Designing a minibinder for rice Expansin-B17

The target is the expansin-like EG45 domain of rice Expansin-B17.

Target sequence: GGACGYGSLVDVVPMKARVGSVSPVLFKDGEGCGACYKVKCLDHGICSRRAVTVIVTDECPGGLCAFGRTHFDLSGAAFSRMAVAGAGGHLRDRGQLSVVYRRTACKYGGK

Starting binder: QSLAESLARTFPDFSPAEVADLADALRAANPNAGNPPVLDIDEEELERVLARIKSPKARRRFKEFVADLEED

Predicted starting complex, target first:
């Protein structure tokens, strides 16, 4: 599903489960569909040093994504890859994390 | 909770002045990010952020921190 119209295709790509919705400033009325981003959490008290690559499949127009904000609403799989071991509860309790991100080439099949 | 608190945990050897320096540079790079900030680090934006960081230590450490975002 999602505003990009990918439907079940997200389940068959190598990056399935590592998908995200982005706020309108990144979604750009659909021009952002299929873009890949490396995303890294700025708080090593609860996040690992690992960057996680996600693909944009949907728009997040409300809530934390509203009012011109730059925001990623990450899938559970993408979110869990960012946590340090044993920190999943701390991550959930926070609800929001400061991140840095960079547009990157999508990598299918591993590398 | 705040950007400065998050940065202090990520860079535990930074002084409060170094944390503030980095936090100010990141806020200036994306004034619409709000709280929590979300920062776009492309090559142009990275150069702007690095130029705003006054402390050579903070500048080097932040560049190292984001280096894996440049790798595929």
């Amino acid at each position: 599903g999602g505003a990009c119209g990918y439907g079940s295709l997200v389940d068959v790509v190598p990056m399935k489960a590592r998908v995200g919705s982005v706020s309108p400033v990144l979604f750009k009325d659909g021009e952002g569909c299929g873009a890949c981003y490396k995303v890294k959490c700025l708080d090593h008290g609860i996040c690992s040093r690992r960057a996680v690559t996600v693909i944009v499949t949907d728009e997040c127009p409300g809530g934390l994504c509203a009012f011109g904000r730059t925001h990623f609403d990450l899938s559970g799989a993408a979110f869990s890859r960012m946590a340090v071991a044993g920190a999943g509860g701390h991550l959930r309790d926070r609800g929001q994390l400061s991140v840095v991100y960079r547009r990157t080439a999508c990598k299918y099949g591993g590398k | 909770q705040s950007l400065a608190e998050s940065l202090a945990r990520t860079f535990p050897d930074f002084s409060p002045a170094e944390v503030a320096d980095l936090a100010d540079a990141l806020r200036a790079a994306n004034p619409n990010a709000g709280n929590p900030p979300v920062l776009d680090i492309d090559e142009e934006e990275l150069e702007r952020v690095l130029a705003r960081i006054k402390s050579p230590k903070a500048r080097r450490r932040f560049k190292e921190f984001v280096a894996d975002l440049e790798e595929d």

All structures and binding outcomes here are computed predictions, not measurements.

Problem. The template, meaning the best design so far, is initially the starting binder. Its loop residue E43 makes no steady target contact. Is E43L predicted to be good or bad for binding?

Solution. Good, and this mutant becomes the template. L43 packs against target V100 and Y101 and forms a backbone hydrogen bond with the latter. A hydrophobic side chain probably helps seat the loop on this target strand.

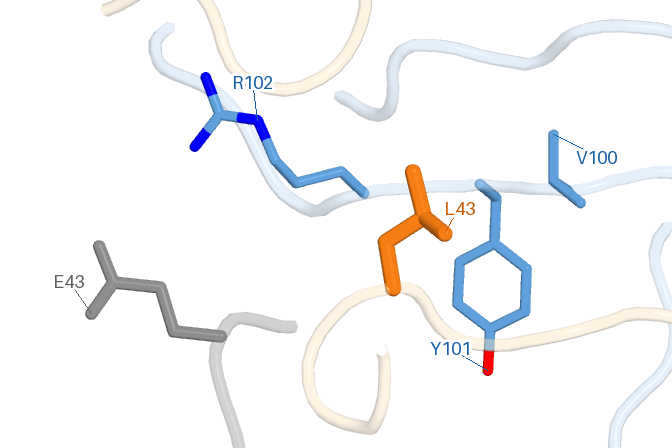
E43L, with the old side chain gray, the new one orange, and target V100, Y101 and R102 blue. Throughout, dashed lines are the polar contacts of just the one model drawn; the text goes by what most predictions agree on, which may be fewer bonds.

Problem. Binder strand residue L39 hydrogen-bonds through its backbone to target S98 and V99, while L43 rests on target V100 and Y101. Is the L39F/L43E mutant predicted to bind less well than the template?

Solution. No, about as well, and the template stays. E43 loses hold, while F39 reaches target L42. The two effects may cancel.

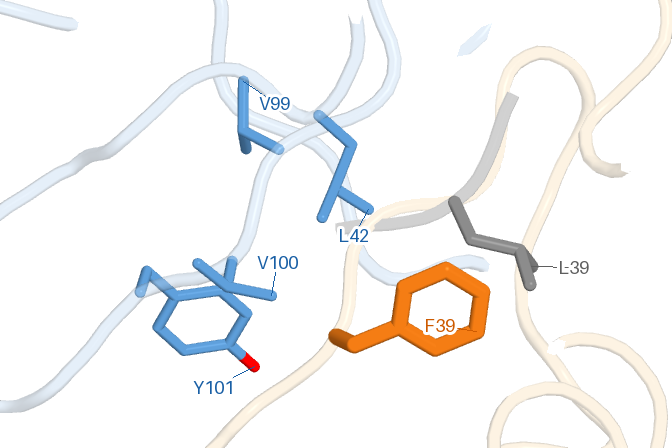
L39F beside target L42, V99, V100 and Y101.

Problem. In the binder's first helix, S6 hydrogen-bonds to target D43, and T10 to the target backbone at L42 and H44. Loop residue P37 touches target L64. Is S6L/T10Q/P37S likely to harm binding?

Solution. Yes, it is predicted to be harmful and is dropped. S37 bonds to target Q96 and S98, but L6 loses its hydrogen bond and Q10 bonds only to target H44. The helix may need its small hydroxyl groups, though no substitution is isolated.

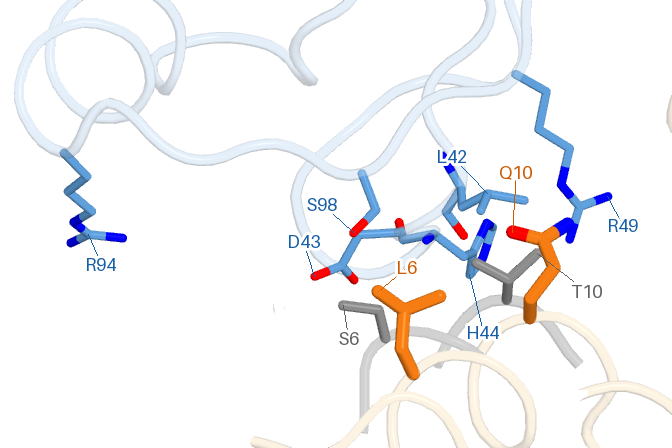
S6L and T10Q near target L42, D43 and H44.

Problem. Binder strand residue D40 hydrogen-bonds to target H71 and F72 and touches target V99 and Y101. Is D40T predicted to improve on the template?

Solution. No, it is roughly equal and is not kept. T40 bonds to the target's T70 backbone and lies against target F72, V99 and Y101, apparently an even trade here.

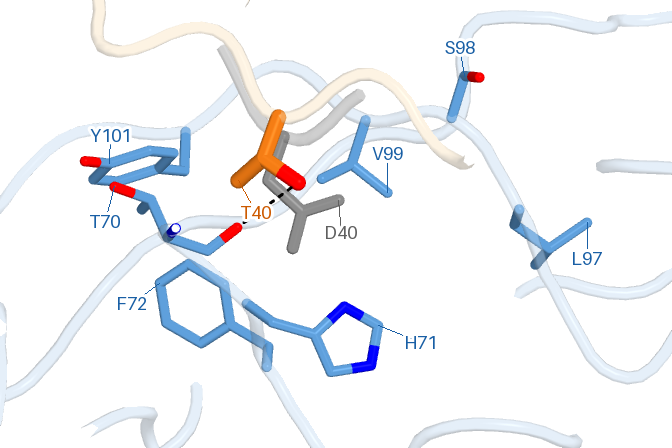
D40T among target T70, H71, F72, V99 and Y101.

Problem. Binder L43 sits against target V100 and Y101. Is L43G expected to be good or bad for binding?

Solution. Probably bad, so leucine stays. G43 makes no lasting contact and the binder shifts, plausibly because glycine adds flexibility and has no side chain to pack.

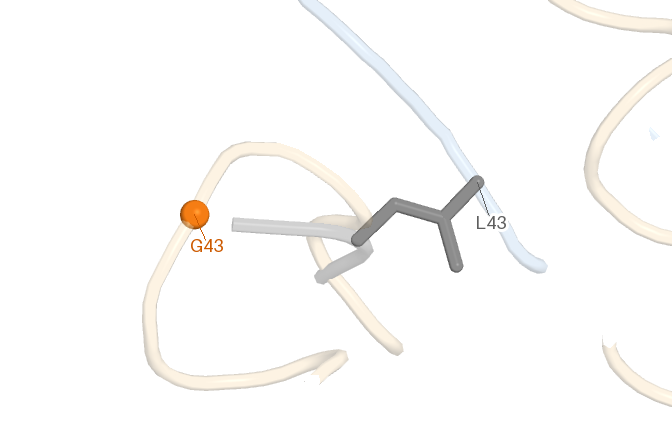
L43G, with no target residue near enough to draw.

Problem. F65, in the binder's fourth helix, nestles against target K40, L42 and H44. Is the F65Y mutant predicted to bind less well than the template?

Solution. Yes, less well, so phenylalanine stays. Y65 trades target H44 for R49 and bonds to the target's C41 backbone. Accommodating the hydroxyl may pull the ring from a better position.

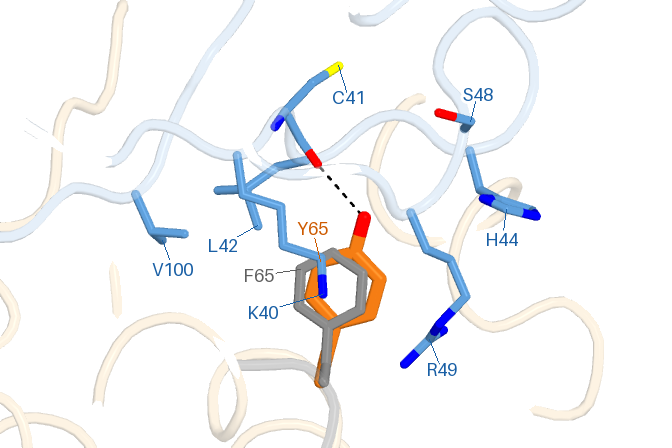
F65Y with target K40, C41, L42, H44 and R49.

Problem. Binder strand residue D42 touches target Y101, and fourth-helix D68 forms a salt bridge with target K40. Is D42L/D68Y likely to harm binding?

Solution. Yes, predicted binding is far worse, and the template stays. The mutant cannot be placed reliably, so contacts offer no explanation. Losing the salt bridge is one possibility, but either substitution could be responsible.

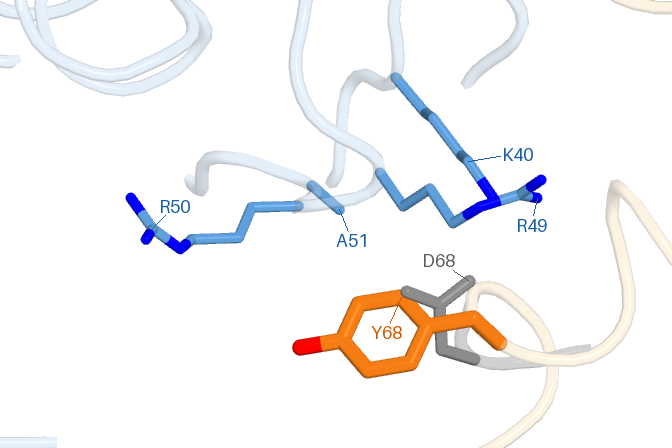
D68Y with target K40, R49, R50 and A51.

Problem. Binder L39 meets target S98 and V99 through its backbone. Is L39Y predicted to be an improvement?

Solution. No, it is roughly equal, and the template is unchanged. Y39 keeps the same backbone bonds, which may explain why the side chain matters little.

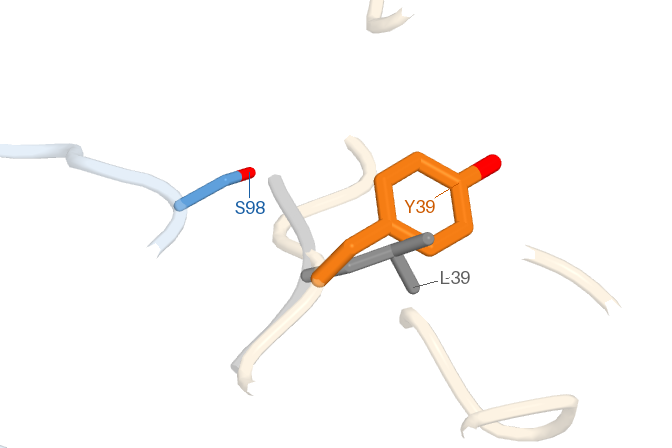
L39Y next to target S98.

Problem. Binder L39 and I41 pair with the target backbone at V99 and Y101, and I41 also touches target V100. Is L39V/I41V good or bad for predicted binding?

Solution. Good, by a slight margin, and both substitutions join the template. The backbone bonds persist, and no new contact explains the gain. Valine's preference for strands may contribute.

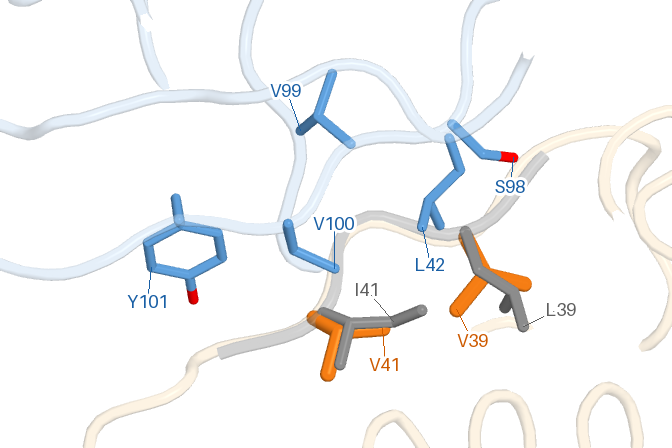
L39V and I41V along target S98 to Y101.

Problem. Binder S6 bonds to target D43, L43 covers target V100 and Y101, and F65 contacts target K40, L42 and H44. Is the S6F/L43M/F65Q mutant expected to bind less well than the template?

Solution. Yes, far less well, and it is discarded. M43 retains leucine's contacts and Q65 adds hydrogen bonds, but F6 and the unchanged T10 lose theirs. A disturbed first helix or the missing ring at 65 could be the cause, though the effects cannot be separated.

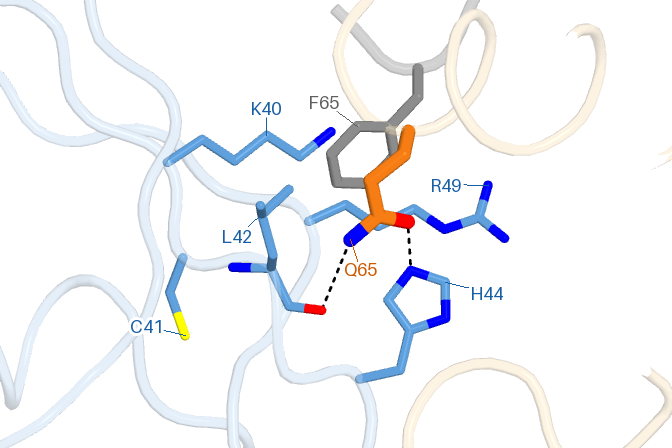
F65Q beside target K40, L42 and H44.

Problem. Binder loop residue V38 lies against target L64, Q96 and L97. Is V38H likely to harm binding?

Solution. No, it is predicted to be neutral, and the template stays. H38 gives up target L97 but bonds to the target's Q96 backbone, perhaps balancing the loss.

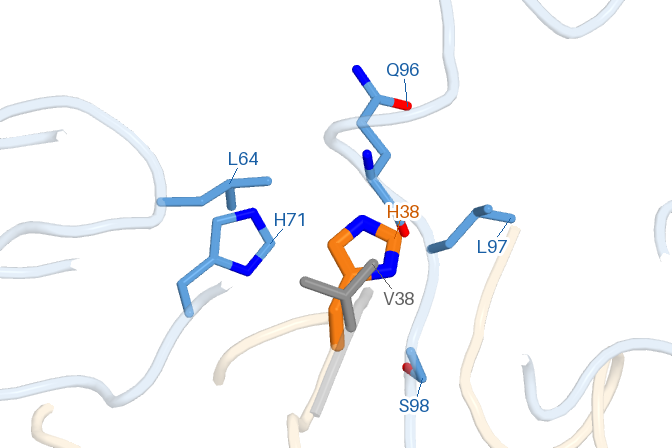
V38H near target L64, Q96 and L97.

Problem. Binder T10 bonds to the target backbone at L42 and H44, while fourth-helix E70 only grazes target R102. Is T10A/E70L predicted to improve on the template?

Solution. No, it is a slight step backward and is not kept. L70 remains marginal, and A10 merely brushes the target. Losing threonine's hydroxyl is a plausible cause, although T10A is not tested alone.

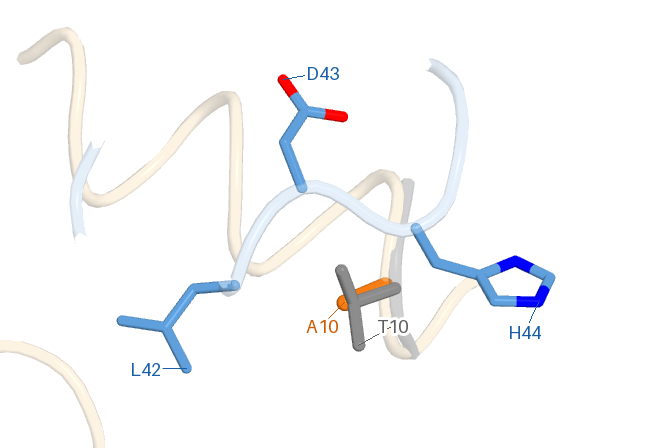
T10A facing target L42, D43 and H44.

Problem. Now flanked by valines, binder D40 contacts target T70, H71, F72, V99 and Y101. Is D40T predicted to be good or bad for binding here?

Solution. Good, and this mutant becomes the template. T40 makes the same contacts as in the earlier D40T mutant, while binder L46 reaches target V100. The different outcome suggests that the neighbors matter: three consecutive beta-branched residues may settle the strand.

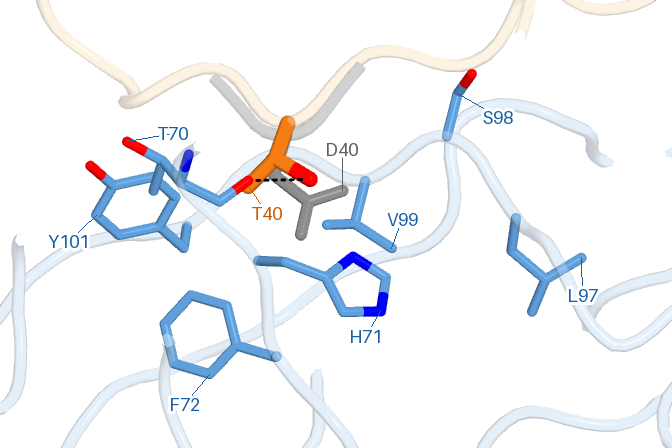
D40T with target T70, H71, F72, V99 and Y101.

Problem. In the binder's loops, P37 skims target Q96, V38 touches target Q96 to S98, and E71 bonds through its backbone to target K38 and R102. Is the P37D/V38H/E71R mutant predicted to bind less well than the template?

Solution. No, slightly better, and all three are kept. D37 and R71 make little contact, H38 rests on target Q96, and binder N32 now engages target R69 and T70. The benefit may be indirect, and no single substitution can be credited.

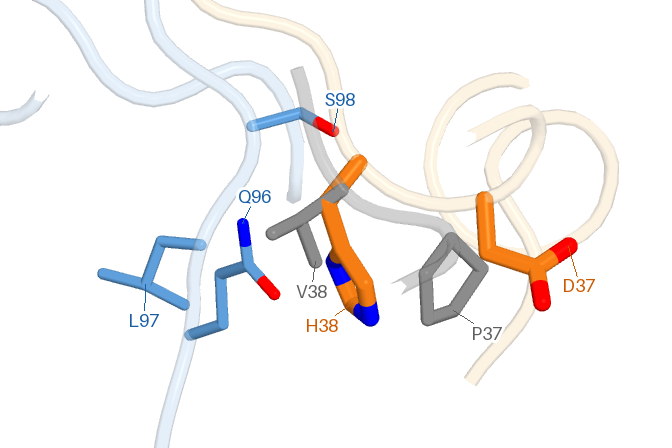
P37D and V38H near target Q96, L97 and S98.

This mutant is the best overall, carrying P37D, V38H, L39V, D40T, I41V, E43L and E71R. It is predicted to bind far better than the starting binder, with moderate confidence in the modelled interface.

Final binder: QSLAESLARTFPDFSPAEVADLADALRAANPNAGNPDHVTVDLEELERVLARIKSPKARRRFKEFVADLERD

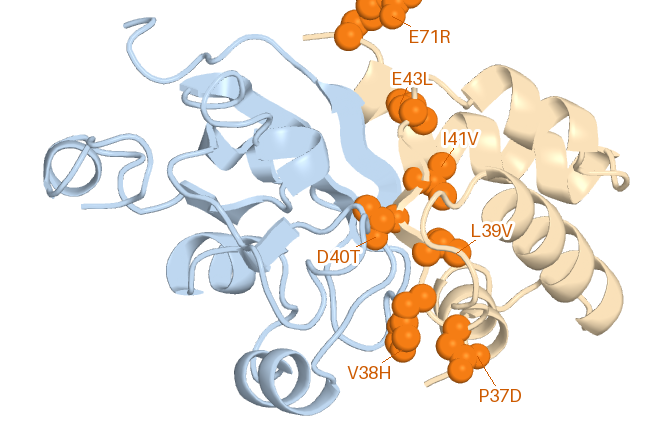
The final complex, with the target pale blue, the binder pale orange and substituted side chains as orange spheres.

The predictions favor a binder whose residues 39 to 43 pair with the target backbone at V99 and Y101. Valine, threonine and valine work together at 39 to 41, although 39 also tolerates an aromatic ring. Position 43 favors hydrophobic leucine against target V100 over glutamate and probably glycine.

In the binder's helices, the predictions favor small hydroxyl side chains at 6 and 10 beside target L42 to H44, and phenylalanine rather than tyrosine at 65. The best design also retains salt bridges from binder R9 to target D43 and from binder D68 to target K40. Bulky residues at 6, alanine or glutamine at 10, glutamine at 65 and the D42L/D68Y pair appear best avoided, though that evidence comes only from combined substitutions.